# Shaping a minibinder against a bacterial RloB-like protein

The target is a bacterial RloB-like protein: MGRFRRSFSRTYGQRSYKKLFVIATEGKKTEPAYFRMLADSSKLVKIKCIKGDAKSAPGYVLKRMVLCLQEEDLQKGDEAWIVIDQDQWEEHQMETLFVWEKATENRGIALSNPNFEYWLLLHFEEGTKLAHAEDCSRRLKKYIPGYDKGIDPGHFTSEQVRQAVERARARTKGKPAACFGSTSVYRLVENILTARD

The starting minibinder is: MTERERLFQEEKRAVGSRVIDKFKDPEKRRAFEELLNKREYTRQDLEQFLMLLVSIESGVSDDVIMDVAEEFLEIVRKYQQ

Predicted structure:
């Protein structure tokens, strides 16, 4: 009775889409642009990005997600995802995210080790022989010379996205979280692609 | 009450005391106190603790809120597992 703070009125608006993904990211620019690119050709999927800001620690990303979900009217089947880099954070700093994820279905943590650039790199290569986070950015710039200026749909083909999913799954599935040279972003991307069909 | 259980409660109260008076809504403050007093925690209990913490809008810095969240989870891990 007093547990619910939302209105019980007719809050269901008409949707032109079937499924909403709420995605909170550590970064301001690259991650939101990437995910919007994936949904841009679809009428079935809506991406709502909660962009990063100056405070990028995992707990701040979580706080922004929690506050957004208090205002957002999620429907059954909608998903909420936190996208974060491992390379600057210790395991204990990540624990609050995993508590949040595990408490409710349709929540996810897309964790990249060392960083989101590793996920992007897998669109172009197997991503082997990486020693440092800087290697991801360095190699990525060879494939996307204008990377520092942002990314756009022309940077990735549909086949490259599928290849990235396969490469990430092969290197990530069955391994401990936070393993260097891994990324669970492929799980989020798979869900977005599936919802587009 | 065992010595371990007493230490568990003592450590939780120490952490909770940093923020308990920053809850302006009496019902949220009471819910937070009830969570602090539990003897064991489910995943849903831990999430509710985090949700109450992030609901604090003023009177304490975000850094303190994050520290309290992390310390609480470490205490639960130490004594419950």
């Amino acid at each position: 009775m007093g547990r619910f703070r939302r209105s019980f009125s007719r809050t269901y608006g008409q949707r032109s889409y079937k499924k909403l993904f709420v995605i909170a990211t550590e970064g301001k620019k690259t991650e939101p642009a990437y995910f919007r690119m994936l949904a841009d050709s679809s009428k079935l999927v809506k991406i709502k990005c909660i962009k990063g800001d100056a405070k990028s620690a995992p707990g701040y990303v979580l706080k922004r997600m929690v506050l957004c979900l208090q205002e957002e009217d999620l429907q059954k089947g909608d998903e909420a995802w936190i996208v974060i880099d491992q390379d600057q954070w210790e395991e204990h700093q990540m624990e609050t995210l995993f508590v949040w994820e595990k408490a409710t279905e349709n929540r996810g943590i897309a964790l990249s080790n060392p960083n989101f650039e590793y996920w992007l790199l897998l669109h172009f290569e197997e991503g082997t022989k990486l020693a440092h986070a800087e290697d991801c950015s360095r190699r990525l710039k060879k494939y996307i010379p204008g990377y520092d200026k942002g990314i756009d749909p022309g940077h990735f083909t549909s086949e490259q996205v599928r290849q990235a999913v396969e490469r990430a799954r092969a290197r990530t599935k069955g391994k401990p979280a936070a393993c260097f040279g891994s990324t669970s972003v492929y799980r989020l991307v798979e869900n977005i692609l599936t919802a587009r069909d | 009450m065992t010595e371990r259980e007493r230490l568990f409660q003592e450590e939780k109260r120490a952490v909770g005391s940093r923020v308990i008076d920053k809850f302006k809504d009496p019902e949220k403050r009471r819910a937070f106190e009830e969570l602090l007093n539990k003897r064991e925690y489910t995943r849903q209990d831990l999430e509710q603790f985090l949700m109450l913490l992030v609901s604090i809008e003023s009177g304490v810095s975000d850094d303190v809120i994050m520290d309290v969240a992390e310390e609480f989870l470490e205490i639960v891990r130490k004594y419950q597992q």

Every structure and every verdict on binding here comes from computation, and none from measurement.

## The helices facing target Glu95 to Ala103

What does Gln44Val, in the binder's third helix, do?

Prediction: The design ranks about level with the start, which stays the best design so far. Gln44 hydrogen-bonds to the backbone of target Ala103, whereas valine cannot and only grazes that residue. The bond appears dispensable.

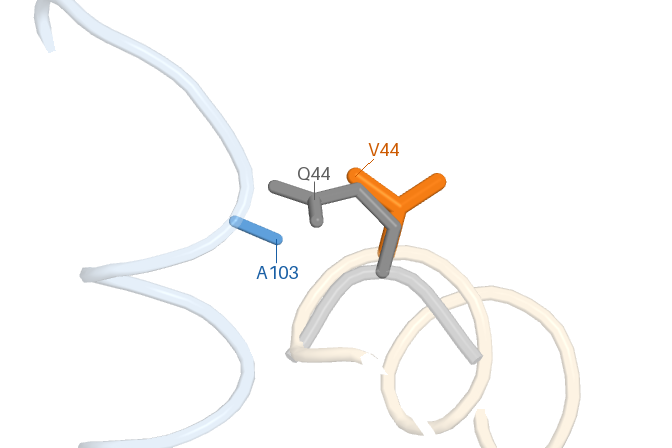
Gln44Val beside target Ala103, with the old side chain gray, the new one orange and the target blue. In every panel, a dashed line is a polar contact in that particular model; the text follows the consensus of the predictions, so the two can differ.

How do Lys28Gln, Gln44Phe and Glu70Leu fare together?

Prediction: They score about the same as the start and are not kept. Binder position 28 has no stable target contact either way, and Phe44 has none to replace the hydrogen bond. In the fourth helix, Leu70 brushes target His92 and Gln93 as glutamate does, and also Thr96.

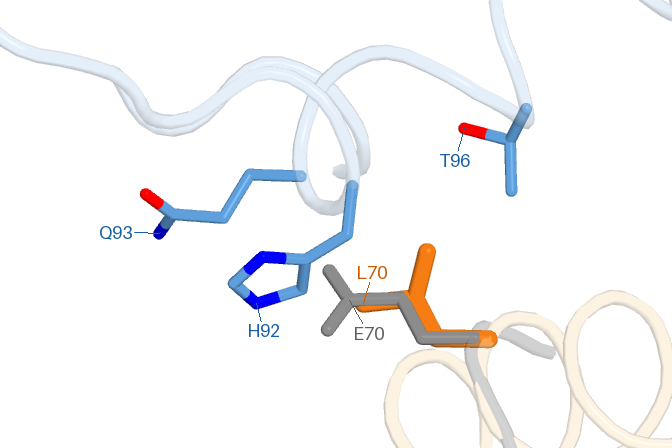
Glu70Leu with target His92, Gln93 and Thr96.

What happens with Arg77Gln, in the fourth helix?

Prediction: This design ranks lower than the start. Arg77 forms a salt bridge with target Glu95, which neutral glutamine cannot reproduce. The charge probably matters, though the variant has no reliably modelled placement to inspect.

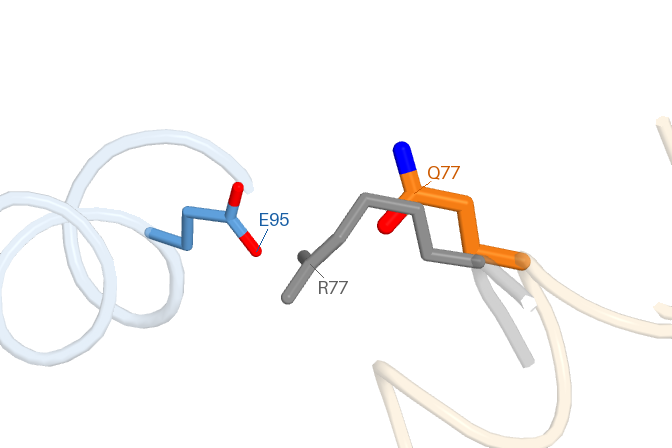
Arg77Gln with target Glu95.

And Leu50Gln, in the third helix?

Prediction: By the model, it is less likely to bind than the start. Leu50 rests against target Thr96 and Val99, a largely nonpolar surface that plausibly suits a polar amide poorly. How the variant sits on the target is uncertain.

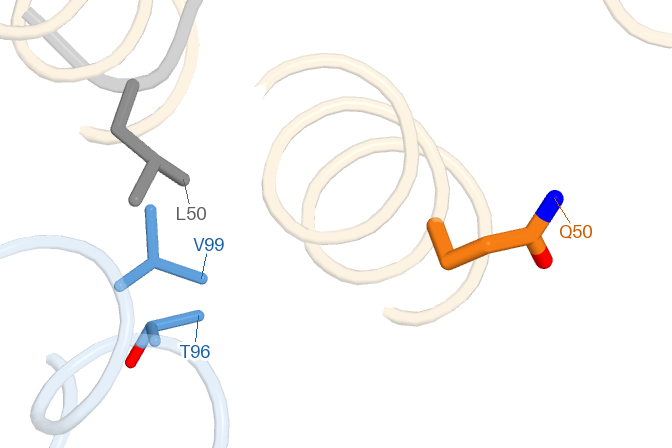
Leu50Gln overlaid on the earlier design's pose, with target Thr96 and Val99.

Where does Arg43Tyr, also in the third helix, rank?

Prediction: It ranks far higher and becomes the best design so far. Arg43 lies against target Lys102, placing two positive groups near each other. Tyrosine keeps that contact and also covers target Val99 and Ala103. Broader packing and relief from like charges may both contribute.

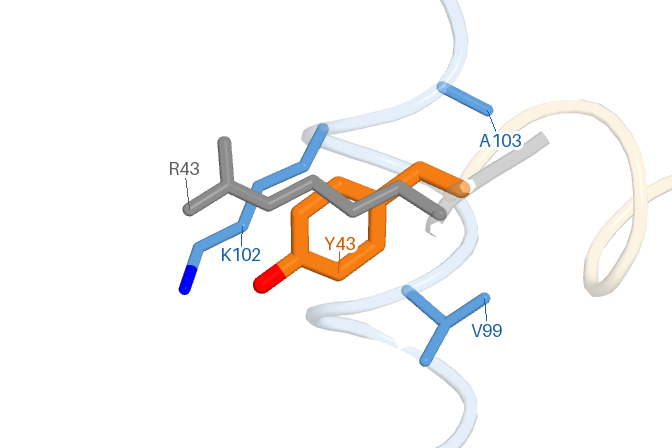
Arg43Tyr with target Val99, Lys102 and Ala103.

With Tyr43 in place, what does Leu73Val do in the fourth helix?

Prediction: It scores above the best design so far and is carried forward. The shorter valine still meets target Thr96 and Val99 but leaves target Glu95, against which binder Arg77 now packs. Trimming this side chain may give that charged pair room to settle.

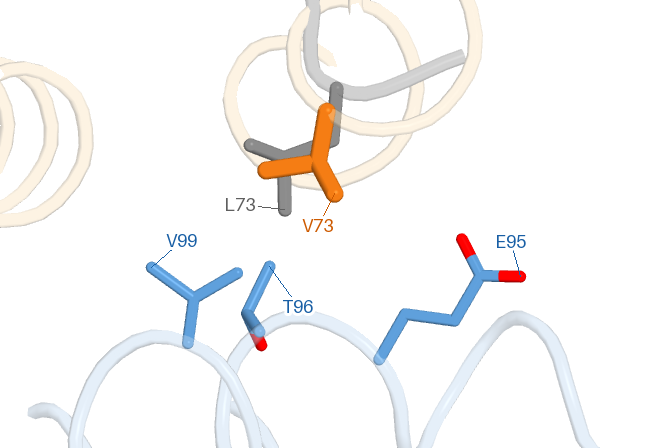
Leu73Val with target Glu95, Thr96 and Val99.

## Across the two target helices

What comes of combining Tyr43Asp, Asp62Gly and Glu70Tyr?

Prediction: The design scores far below the best design so far. Asp43 makes a salt bridge with target Lys102 but gives up Val99 and Ala103. In the fourth helix, Gly62 loses the bridge to target Lys63 and makes a backbone hydrogen bond to target Tyr60, while Tyr70 leans on target His92.

The binder also shifts. Its Leu50 and Met51 gain packing, but its Leu46 leaves target Val99, and its Asp63 and Met66 lose contacts with target Tyr60. No single change can take the blame.

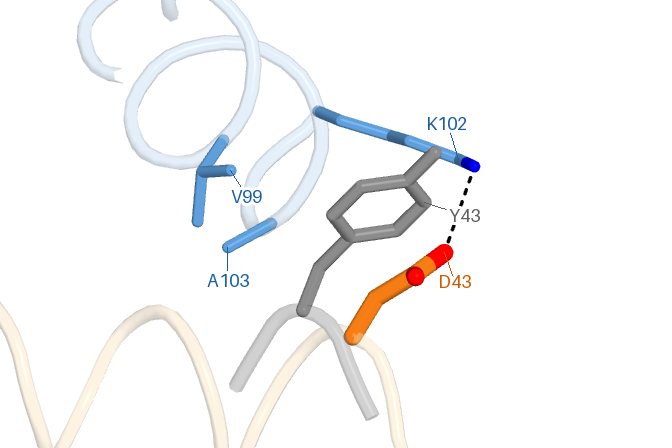
Tyr43Asp with target Val99, Lys102 and Ala103.

How does a design with Glu47Met, Met51Glu and Glu74Ser compare?

Prediction: Its rank is essentially unchanged, so the best design so far stands. In the third helix, Met47 trades a salt bridge with target Arg107 for packing against target Trp100, and Glu51 only skims target Val66. Ser74, in the fourth helix, removes a negative charge near target Glu95. These effects may cancel, or each may be small.

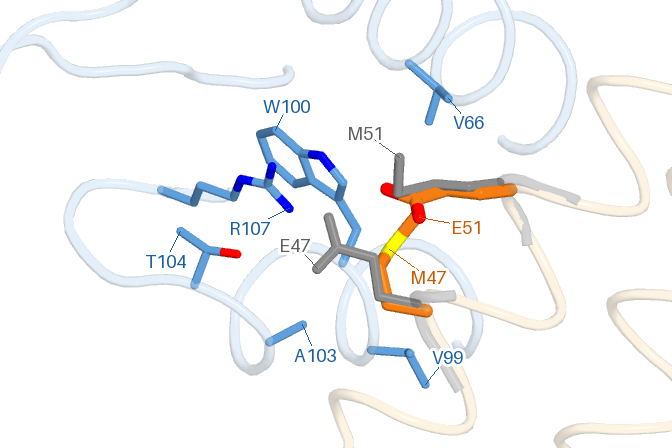
Glu47Met and Met51Glu with target Val66, Val99, Trp100, Ala103, Thr104 and Arg107.

What if Glu47Met comes with Leu50Ile and Val54Trp, all in the third helix?

Prediction: This design ranks higher, and all three changes are carried forward. Met47 lies against target Val99 and Trp100 in place of Ala103 and Arg107, and Ile50 keeps target Thr96. Trp54 retains target Lys63 and Val66 while exchanging Leu67 for Leu62. Elsewhere, binder Met51 settles onto target Val66, and binder Asp62 moves its salt bridge from target Lys63 to Lys55. Fuller nonpolar packing across both target helices may explain the gain, but the credit belongs to the set.

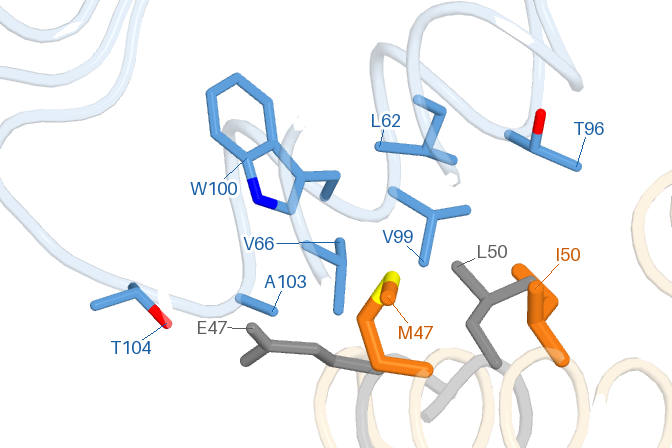
Glu47Met and Leu50Ile with target Leu62, Val66, Thr96, Val99, Trp100, Ala103 and Thr104.

## The nonpolar surface around target Leu62 and Val99

Does Ile50Met alter the ranking?

Prediction: It scores on a par with the best design so far, and Ile50 stays. Flexible methionine reaches target Leu62 and Val99 as well as Thr96, so touching more residues need not raise a design's rank.

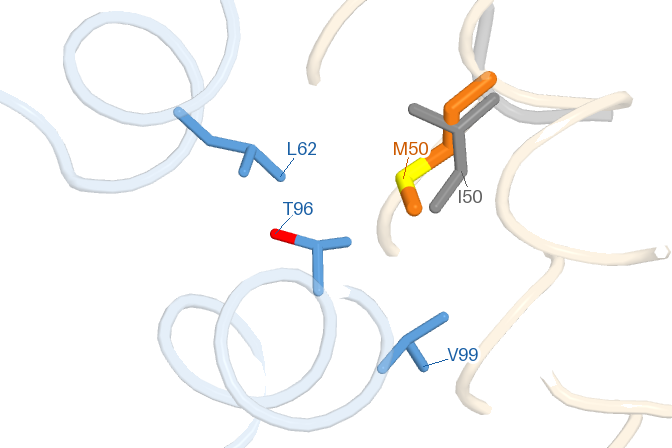
Ile50Met with target Leu62, Thr96 and Val99.

What about Leu46Phe, one turn away in the third helix?

Prediction: It is far less likely to bind, by the model, than the best design so far. Both side chains sit against target Val99, so the contacts do not explain the drop. The larger, rigid ring may simply fit less well.

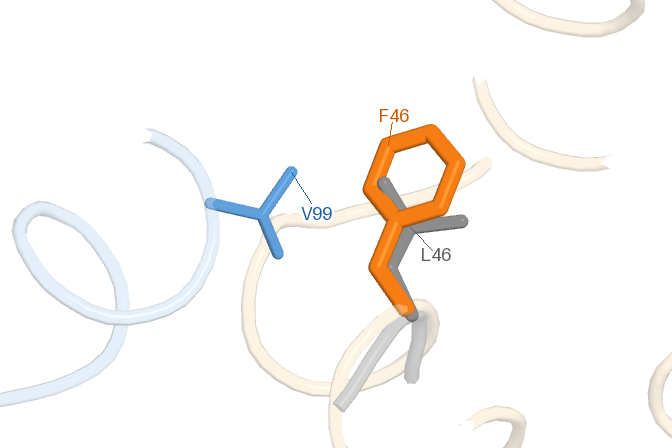
Leu46Phe with target Val99.

How does Trp54Phe fare?

Prediction: The ranking holds about steady, and Trp54 is retained. Phenylalanine meets the same target residues, Leu62, Lys63 and Val66, suggesting that a smaller aromatic ring suffices. Binder Met51 leaves target Val66, binder Ile50 gains target Val99, and the bridge from binder Asp62 returns to target Lys63.

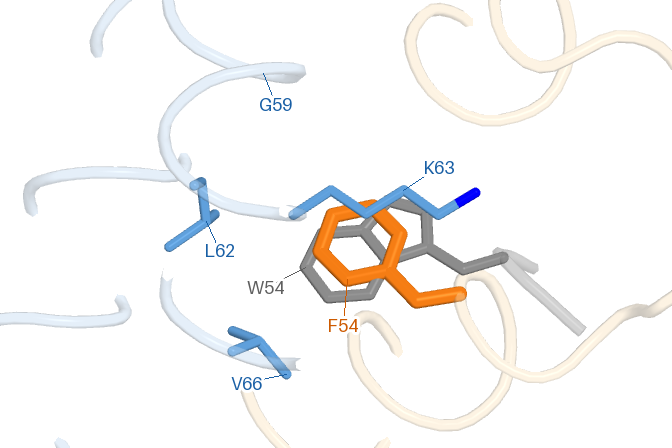
Trp54Phe with target Gly59, Leu62, Lys63 and Val66.

## From target Tyr60 across to Ala103

What follows from Tyr43Leu, Asp62Asn and Glu70Thr together?

Prediction: The design ranks far lower than the best design so far. Leu43 keeps target Lys102 and Ala103 but misses Val99. Neutral Asn62 loses the salt bridge to target Lys55 and scarcely reaches Tyr60, while position 70 switches from target Gln93 to His92. Losing the ring or the charge at 62 could be costly, but this design cannot separate the causes.

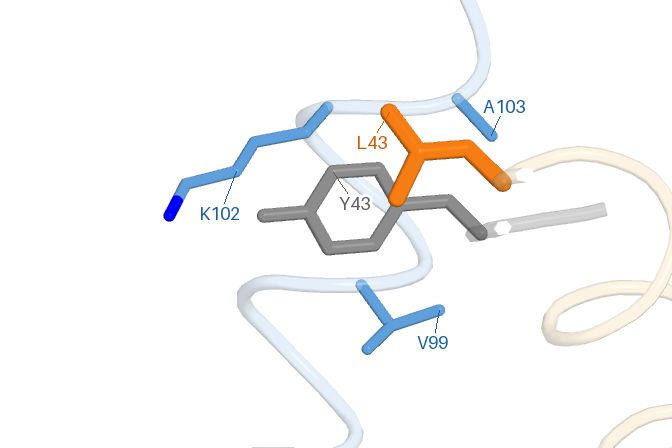
Tyr43Leu with target Val99, Lys102 and Ala103.

Where do Ile50His, Trp54Tyr and Glu70Leu take the design?

Prediction: It scores far below the best design so far. His50 and Tyr54 keep their predecessors' contacts, Leu70 meets target His92 and Thr96 instead of Gln93, and binder Glu74 leaves His92. The contacts offer no clear cause. Polar histidine is a suspect, given the Leu50Gln result, but it is not tested alone.

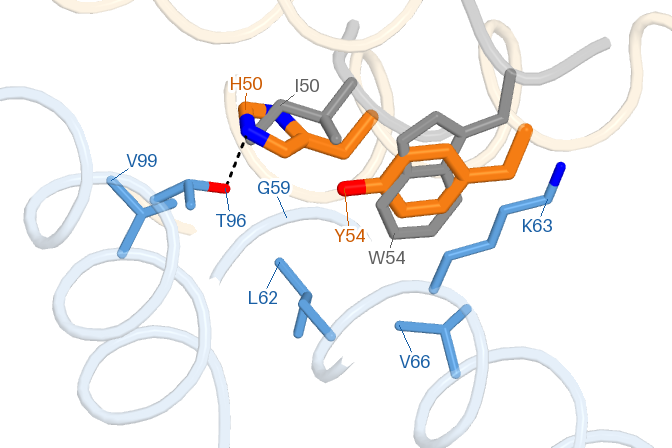
Trp54Tyr and Ile50His with target Gly59, Leu62, Lys63, Val66, Thr96 and Val99.

What is the effect of Met66Ser, in the fourth helix?

Prediction: It ranks lower than the best design so far. Methionine stretches over target Gly59, Tyr60 and Lys63, whereas small, polar serine only brushes Tyr60. Glycine has no side chain, so covering this patch probably takes a long one from the binder.

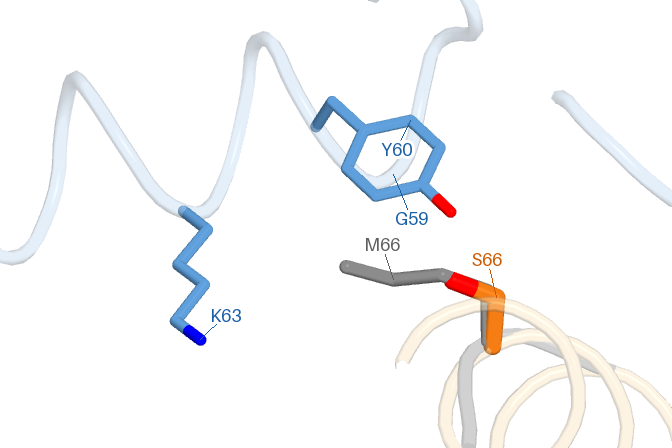
Met66Ser with target Gly59, Tyr60 and Lys63.

How does Tyr43Trp compare?

Prediction: By the model, it is about as likely to bind as the best design so far, and Tyr43 stays. Tryptophan covers target Val99, Lys102 and Ala103 just as tyrosine does, which suggests that the aromatic face matters more than the hydroxyl group.

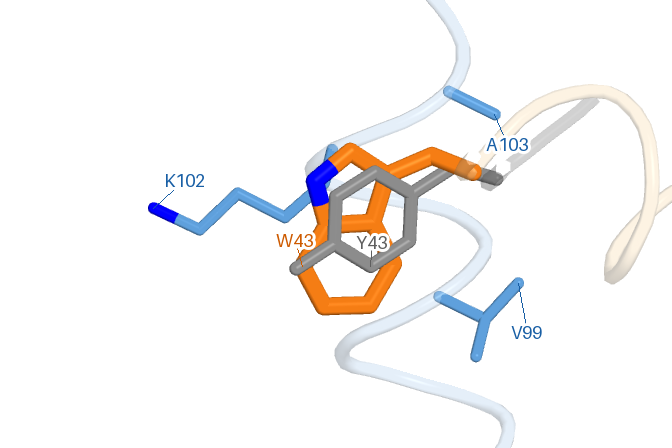
Tyr43Trp with target Val99, Lys102 and Ala103.

What does Gln44Glu do next door?

Prediction: It scores about level with the best design so far and is not kept. Glutamate cannot donate glutamine's hydrogen bond to the backbone of target Ala103 and makes only glancing contact. As with valine, the loss seems to cost little.

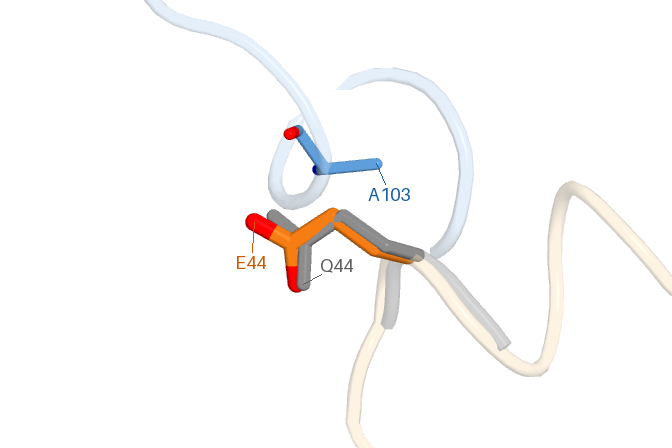
Gln44Glu with target Ala103.

## The whole interface

The best design overall carries Arg43Tyr, Glu47Met, Leu50Ile, Val54Trp and Leu73Val. It ranks far higher than the start, and its interface is predicted with confidence.

Its sequence is: MTERERLFQEEKRAVGSRVIDKFKDPEKRRAFEELLNKREYTYQDLMQFIMLLWSIESGVSDDVIMDVAEEFVEIVRKYQQ

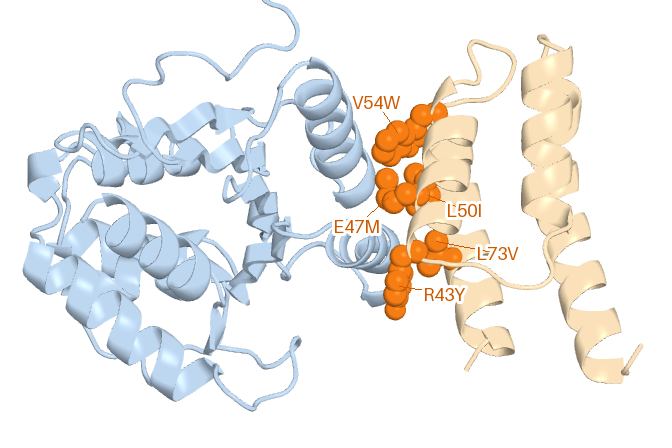
The final complex, with the target pale blue, the binder pale orange and side chains that differ from the start as orange spheres.

The predictions favor a binder that covers the target's nonpolar surface around Val99 and reaches across to Leu62 and Val66. On the binder's third helix, that means tyrosine or tryptophan at 43, leucine at 46, and a nonpolar chain such as isoleucine or methionine at 50. Methionine at 47 and tryptophan at 54 are favored as part of a set, with phenylalanine serving about equally at 54. Position 44 tolerates varied side chains.

On the fourth helix, the predictions favor methionine at 66, compact valine at 73, and arginine at 77 to pair with target Glu95. Binder Asp62, which bridges to a target lysine, seems worth keeping, although it is never changed alone.

The changes to avoid are phenylalanine at 46, glutamine at 50 or 77, and serine at 66. Aspartate or leucine at 43 and histidine at 50 are also suspect, though only on the evidence of combined changes.